# Reading mutations in a nanobody against a DUF2750 domain-containing protein

The target, a DUF2750 domain-containing protein or one domain of it: MSTVEIEVANFYREVAQTQTIWSIKDDVGFPAPIGGKGKRAMPFWSSKARAAEEIANVPSFKGFEPVAIAWDVFTQQMLPGMERDGLLAGVNWSSITAVSVDVTPSELKASVEQAVQQ

The starting nanobody (VHH): QVQLQESGGGTVQPGGSLKLSCSAAPERSFSGKGVGWFRQAPGQEREFVAGIGGYTGNTYYADSVKGRFTISRDNAMNAVYLQMNSVKAEDTAVYYCAASFFGFFYSDPEDYDYWGQGTQVTVSS

A model of the two together, with the target as the first chain:
């Protein structure tokens, strides 16, 4: 499996296991840069360490800090807003390992929930 | 913490125009955040007026103001504006801007976490 495939699989498994999804936030809110598909994507990570590493390596993330989001908060509060705004969700983005996968919020939810049912 | 402040309220004649501003402090720009404008007349609940999505910039309007009010964002000024045209007596209210913790637009005031202090708009001849 490629590094990308491994990191995407780890994302779903780790979020399912911890019931926690990580993003980054500054004083005003969450970032949603334009991703490789030309659509805005809000980034998420399966661990604090992954989020912190990307903050350290991406100059435009200066001033952001990792934030833990409970899975039920994500699905009930963030996901509907992301869908309304037409945002994608970034999955374990890493400038170091070149992970830049974006998925729909519904696809992210379905994949995490499938991993729970193991 | 996000702190919101409205400005631009005042007295305006029926059929006139007024421009309200909403600003946030402290502000670090990555993209604008979603803002909802709400209003409250004496003895009434807060009602939705207009909103702008922070991530995509889509705009939303209550039927009562559609075609008369315009919401816009100026990222360079870190501000959201409500241009009120063709104002009517029923537009008299305290106007509030609001933002949610996650930065999305919502039409329900209960979905917002940060509120400004409000600015009075009075439509009178």
């Amino acid at each position: 499996m490629s590094t990308v495939e491994i990191e995407v699989a780890n994302f779903y498994r780790e979020v399912a296991q911890t019931q926690t999804i990580w993003s980054i936030k500054d004083d005003v809110g969450f970032p949603a840069p334009i991703g490789g598909k030309g659509k805005r994507a809000m980034p998420f990570w399966s661990s604090k360490a992954r989020a912190a590493e990307e903050i350290a390596n991406v100059p435009s993330f200066k001033g952001f800090e990792p934030v833990a989001i409970a899975w039920d908060v994500f699905t009930q509060q963030m996901l509907p807003g992301m869908e309304r705004d037409g945002l994608l969700a970034g999955v374990n983005w890493s400038s170091i390992t070149a992970v830049s996968v974006d998925v729909t919020p519904s696809e992210l939810k379905a994949s995490v929930e499938q991993a729970v049912q193991q | 913490q996000v702190q919101l402040q409205e400005s631009g309220g005042g007295t305006v004649q029926p059929g006139g125009s007024l421009k309200l501003s909403c600003s946030a402090a402290p502000e670090r720009s990555f993209s604008g955040k979603g803002v909802g404008w709400f209003r409250q007349a004496p003895g009434q609940e807060r009602e939705f007026v207009a909103g702008i999505g922070g991530y995509t910039g889509n705009t939303y309007y209550a039927d009562s103001v559609k075609g008369r009010f315009t919401i816009s964002r100026d990222n360079a000024m870190n501000a959201v504006y409500l241009q009120m045209n063709s104002v009517k007596a029923e537009d008299t209210a305290v106007y509030y801007c609001a933002a949610s913790f996650f930065g999305f637009f919502y039409s329900d005031p209960e979905d917002y976490d940060y509120w400004g202090q409000g600015t009075q708009v009075t439509v009178s001849s």

Residues are numbered sequentially along each chain, not by an antibody scheme. The site on the target includes a helical stretch (Val73, Gln77, Met78, Gly81, Met82, Arg84, Asp85), strand residues (Lys25, Met42, Ile69) and loop residues (Asp27 to Phe30, Ala32, Arg40, Leu87). Much of it is hydrophobic, with charged groups alongside.

Every structure and effect here comes from comparing computer-predicted complexes, and none is measured. All mutations are in the nanobody, and each mutant is compared with the parent, the best design up to that point.

## Tyrosine in place of Phe104

Q: What does a hydroxyl on this CDR3 ring do?

A: It is predicted to destabilize the complex severely. Phe104 lies against the target's Met42, Met78, Gly81, Met82 and Leu87, whereas the mutant cannot be placed reliably. Such a nonpolar pocket probably gives the hydroxyl little room and nothing to replace the water it sheds.

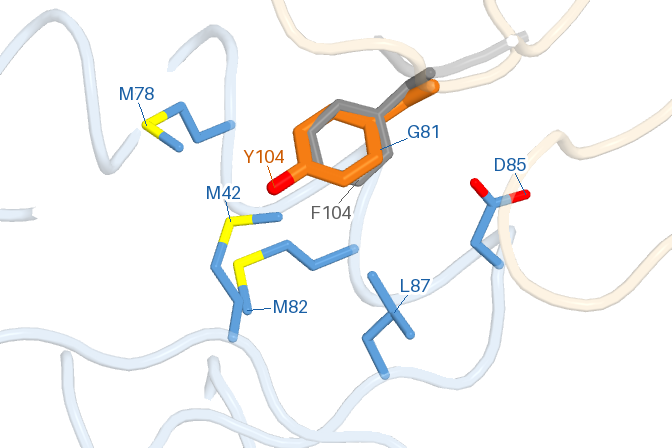
Tyrosine in place of Phe104 near Met42, Met78, Gly81, Met82 and Leu87, with the old side chain gray, the new one orange and target residues blue. Only one of the repeated predictions is pictured each time, with dashes for its possible hydrogen bonds; the text goes by what most predictions agree on, which may be fewer bonds.

## Isoleucine in place of Phe102, phenylalanine in place of Tyr106

Q: How do these two CDR3 mutations fare together?

A: The pair is computed to be unfavorable. In the parent, Phe102 rests on the target's Phe30, Val73, Gln77 and Met78, and Tyr106 hydrogen-bonds to the Gln77 backbone. The mutant's position is uncertain, and either the missing ring or the missing hydroxyl could be responsible.

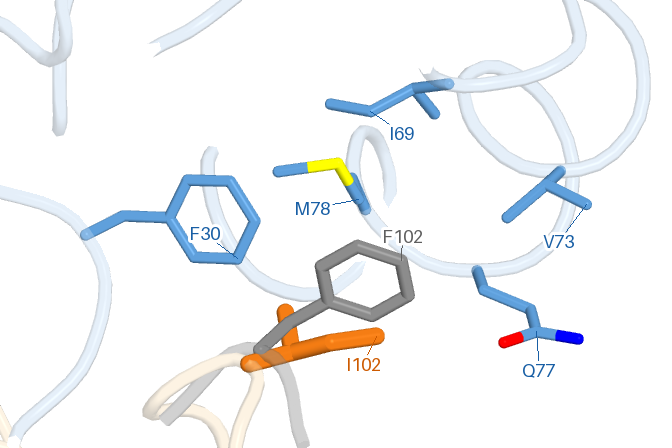
Isoleucine in place of Phe102, with the target's Phe30, Ile69, Val73, Gln77 and Met78.

## Alanine in place of Gly53, leucine in place of Phe101

Q: What follows from a methyl in CDR2 and a smaller side chain in CDR3?

A: Predicted stability is essentially unchanged, and the parent stays. Ala53 only grazes the target's Asp85, as glycine does, while Leu101 gives up a faint contact with Lys25. The nanobody's Arg28 gains packing against the target's Val28, to no evident benefit.

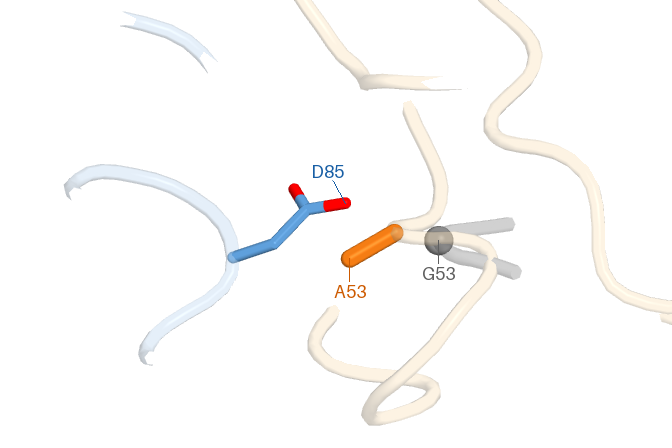
Alanine in place of Gly53, with the target's Asp85.

## Aspartate in place of Asn58, tryptophan in place of Phe102

Q: What about a negative charge in CDR2 combined with a larger CDR3 ring?

A: This combination is predicted to destabilize the complex, and no dependable binding mode emerges. Asn58 has no lasting target contact in the parent, whereas Phe102 occupies a hydrophobic patch. Tryptophan may be too bulky there, but the new charge cannot be ruled out.

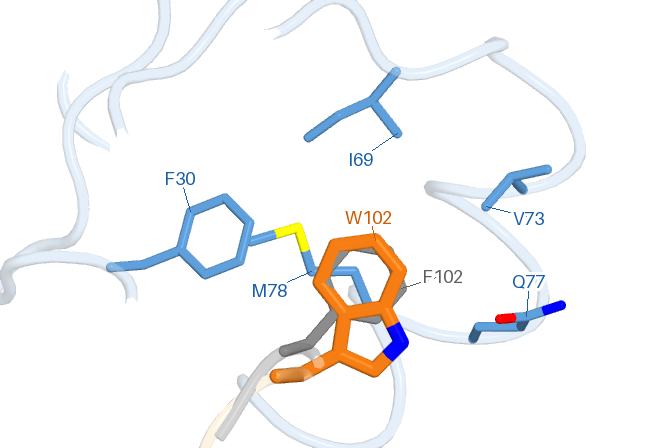
Tryptophan in place of Phe102, with the target's Phe30, Ile69, Val73, Gln77 and Met78.

## Leucine in place of Phe101

Q: What does this mutation do alone?

A: It is computed to be neutral and is not kept. The light touch on the target's Lys25 disappears, and the nanobody's Tyr60 gains a hydrogen bond to Asp85. The ring at 101 seems to contribute little.

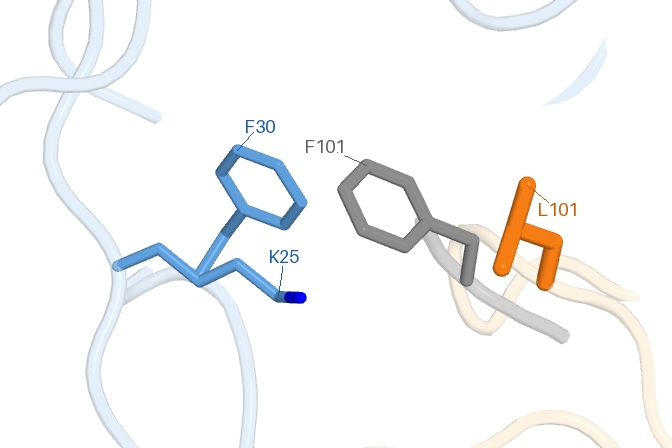
Leucine in place of Phe101, with the target's Lys25 and Phe30.

## Isoleucine in place of Phe105

Q: What happens when this CDR3 ring becomes a branched aliphatic side chain?

A: The mutation is computed to be strongly favorable, and this mutant becomes the parent. Where Phe105 leans on the target's Arg84, Ile105 makes a backbone hydrogen bond to it. The nanobody's Tyr60 also bonds to Asp85, although Phe104 loses contact with Met42.

The Tyr60 bond also appears in the neutral Leu101 mutant, so it is unlikely to explain the gain alone. More plausibly, the smaller side chain lets the loop's backbone approach Arg84.

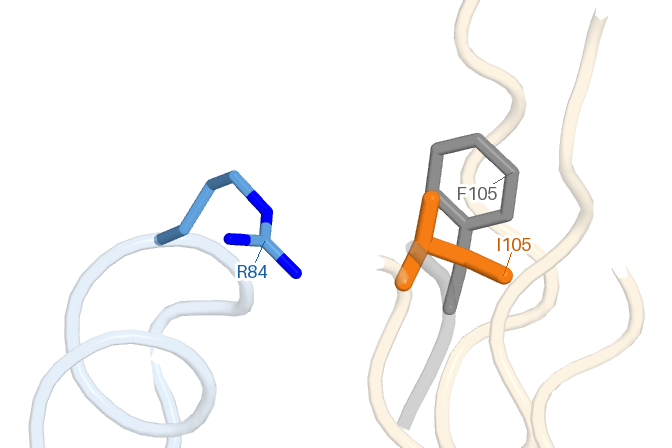
Isoleucine in place of Phe105, with the target's Arg84.

## Leucine in place of Tyr55, asparagine in place of Tyr106

Q: How does the new parent respond to replacing a tyrosine in both CDR2 and CDR3?

A: A large destabilization is predicted. Tyr55 covers the target's Ala32, Met42 and Leu87, and Tyr106 reaches the Gln77 backbone. With both replaced, the model finds no trustworthy arrangement. Asparagine may be too short to make that bond, but the two mutations cannot be judged separately.

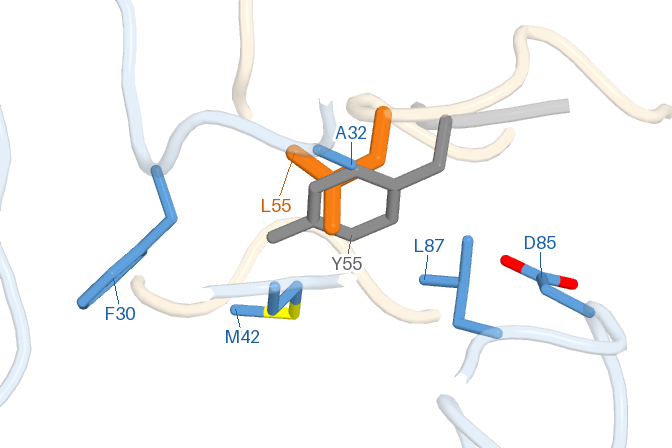
Leucine in place of Tyr55, with the target's Phe30, Ala32, Met42, Asp85 and Leu87.

## Leucine in place of Phe102

Q: What is the effect of a nonaromatic, still hydrophobic side chain here?

A: It is computed to be highly unfavorable. In this parent, Phe102 spans the target's Phe30, Ile69, Val73, Gln77 and Met78, of which leucine retains only Phe30 and Met78. The nanobody's Arg28 also loses its salt bridge to Asp27, and Phe101 leaves Lys25 and Phe30. The ring appears both to fill the patch and to steady nearby contacts.

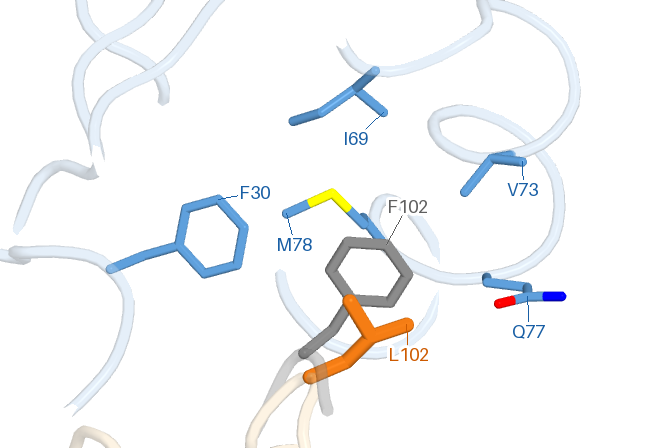
Leucine in place of Phe102, with the target's Phe30, Ile69, Val73, Gln77 and Met78.

## Serine in place of Gly53

Q: What does a small polar side chain do at this CDR2 position?

A: Serine is predicted to stabilize the complex and is carried forward alongside Ile105. Gly53 makes no consistent contact, but Ser53 hydrogen-bonds to the target's Asp85. The nanobody's Thr56 now bonds to Asp85 too, and Phe104 regains Met42. A hydroxyl suits a carboxylate, which may be why the earlier mutant containing alanine shows no such gain.

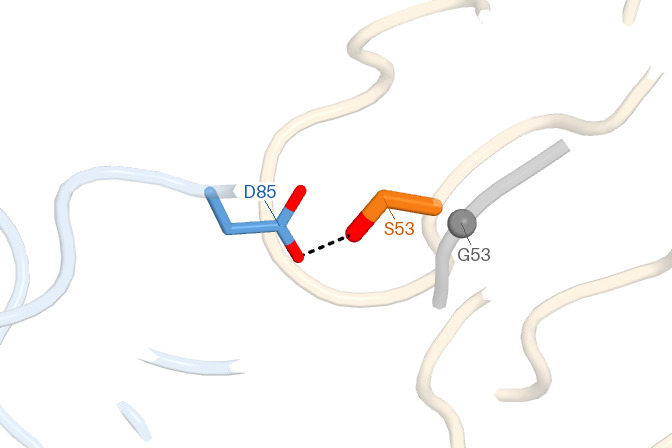
Serine in place of Gly53, with the target's Asp85.

## Glycine in place of Phe104

Q: What comes of removing this side chain altogether?

A: The computed effect is very unfavorable. Gly104 merely brushes the target's Gly81, leaving Met42, Met78, Met82 and Leu87 without the ring. Other contacts shift, with the nanobody's Tyr55 moving from Ala32 to Gly81 and Thr56 reaching Leu87, but these apparently cannot make up for the vacated pocket.

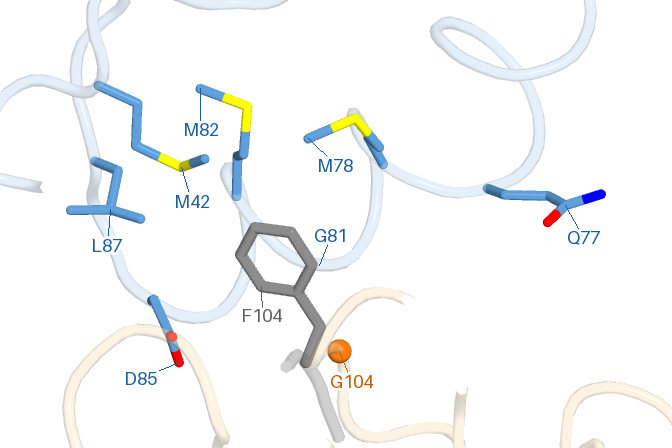
Glycine in place of Phe104, with the target's Met42, Met78, Gly81, Met82 and Leu87.

## Leucine in place of Phe102, with Ser53 present

Q: How does this mutation behave in the current parent?

A: Again it is predicted to destabilize the complex greatly. The ring's broad packing shrinks to glancing contacts with the target's Phe30 and Gln77. The nanobody's Asn58 gains a bond to the Asp85 backbone, but Lys33, Tyr55 and Phe101 all lose contacts. The result in both parents suggests that hydrophobicity alone is not enough at 102.

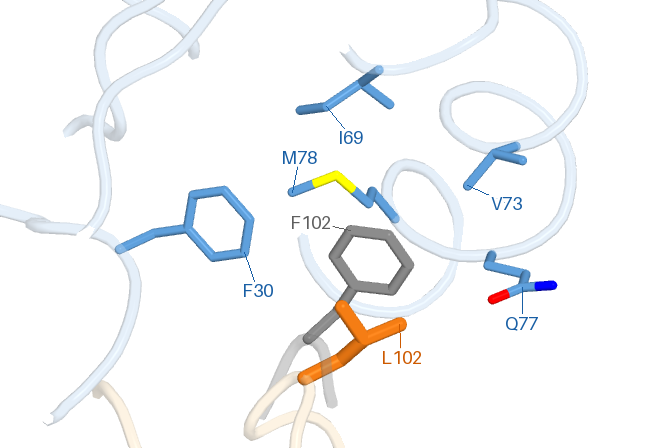
Leucine in place of Phe102, with the target's Phe30, Ile69, Val73, Gln77 and Met78.

## Asparagine in place of Phe101

Q: And if the neighboring ring gives way to a polar amide?

A: The computed effect is negligible, so the parent is retained. Phe101 now sits against the target's Lys25 and Phe30, while Asn101 only skims Phe30. The nanobody's Lys33 loses a bond to the Val28 backbone, and Phe104 loses Met42. The contacts do not explain why these losses cost so little.

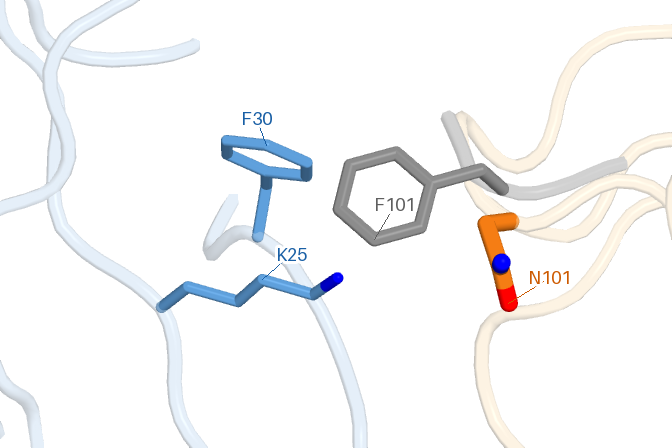
Asparagine in place of Phe101, with the target's Lys25 and Phe30.

## Tyrosine in place of Phe102

Q: What if position 102 keeps its ring and gains a hydroxyl?

A: This is computed to be unfavorable, though less so than leucine. Tyr102 preserves packing with the target's Phe30, Val73, Gln77 and Met78 but loses Ile69. The ring probably supplies a suitable shape, while the hydroxyl fits poorly among nonpolar neighbors.

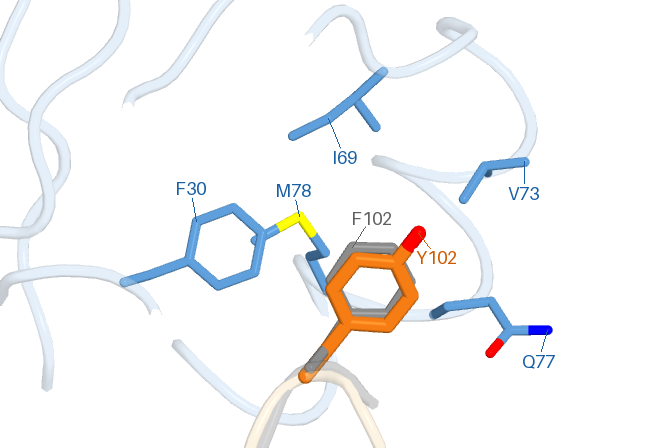
Tyrosine in place of Phe102, with the target's Phe30, Ile69, Val73, Gln77 and Met78.

## Arginine in place of Ser31, isoleucine in place of Tyr55

Q: What results from a positive charge in CDR1 and a smaller side chain in CDR2?

A: Together they are predicted to stabilize the complex, and both enter the parent. Ser31 lightly touches the target's Val28, and Arg31 extends that faint contact to Asp27. Ile55 keeps tyrosine's contact with Met42, gives up Phe30, Ala32 and Leu87, and makes a backbone hydrogen bond to Arg40, as Tyr55 does in the starting design.

The nanobody's Thr56 picks up Leu87, and Gly32 replaces Lys33 in bonding to the Val28 backbone. A closer backbone fit or attraction to Asp27 could help, but neither mutation is tested alone.

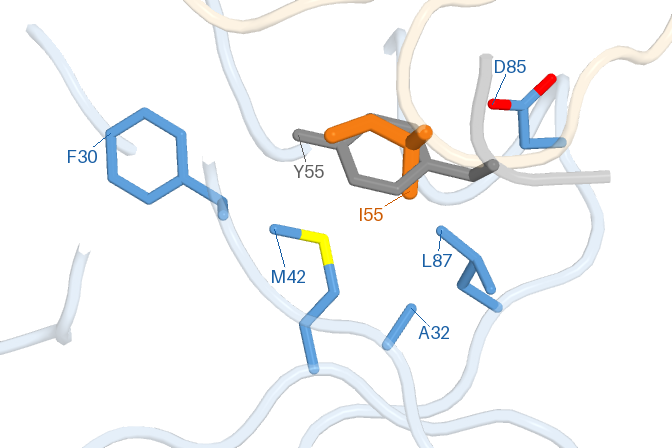
Isoleucine in place of Tyr55, with the target's Phe30, Ala32, Met42, Asp85 and Leu87.

## Lysine in place of Arg28

Q: What does exchanging one positive side chain for another do in CDR1?

A: The prediction is about level with the parent, which stays. Arg28 by now makes only marginal contact with the target's Asp27, and Lys28 has no persistent partner, so there is probably little to lose.

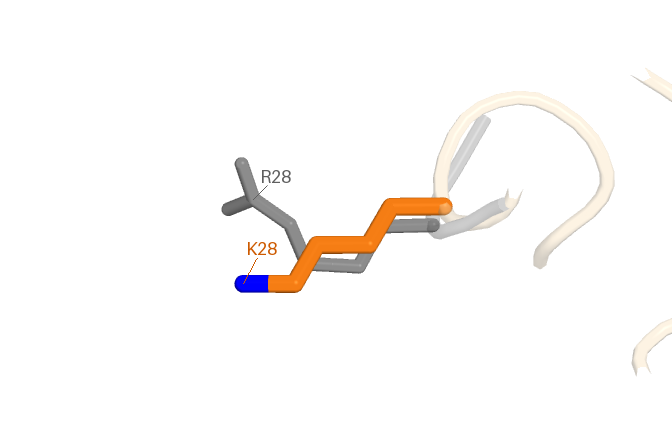
Lysine in place of Arg28, with no target residue close enough to be drawn.

## The resulting design and what the target favors

The best design carries Arg31, Ser53, Ile55 and Ile105. Its interface is modelled with confidence, and its predicted binding is far more favorable than that of the starting nanobody.

Its sequence: QVQLQESGGGTVQPGGSLKLSCSAAPERSFRGKGVGWFRQAPGQEREFVAGISGITGNTYYADSVKGRFTISRDNAMNAVYLQMNSVKAEDTAVYYCAASFFGFIYSDPEDYDYWGQGTQVTVSS

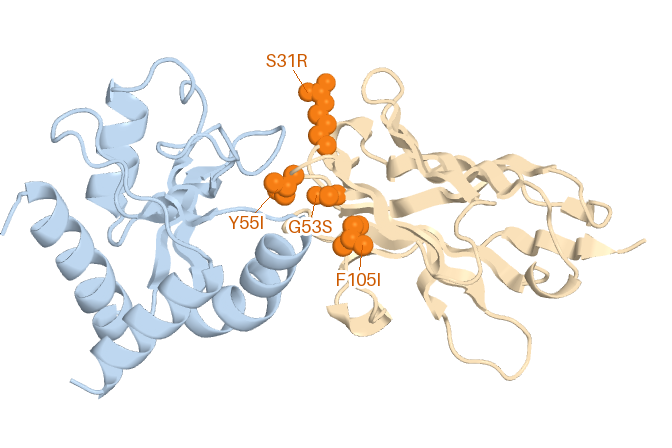
The whole final complex, with the target pale blue, the nanobody pale orange and the side chains that differ from the start as orange spheres.

The predictions favor two phenylalanines as CDR3 anchors: Phe104 in the target's methionine-rich pocket, and Phe102 on the patch formed by Phe30, Ile69, Val73, Gln77 and Met78. They argue against shrinking either side chain or adding a hydroxyl to it.

Around these anchors, the models favor hydrogen bonds. The nanobody's Ser53, Thr56 and Tyr60 bond to the target's Asp85, and isoleucine is preferred to phenylalanine at 105, where the backbone bonds to Arg84. Arg31 and Ile55 are supported only as a pair. Tyr106, which bonds to the Gln77 backbone, is prudent to keep, although it is only ever replaced in double mutants. Positions 28 and 101 appear tolerant of the substitutions tried.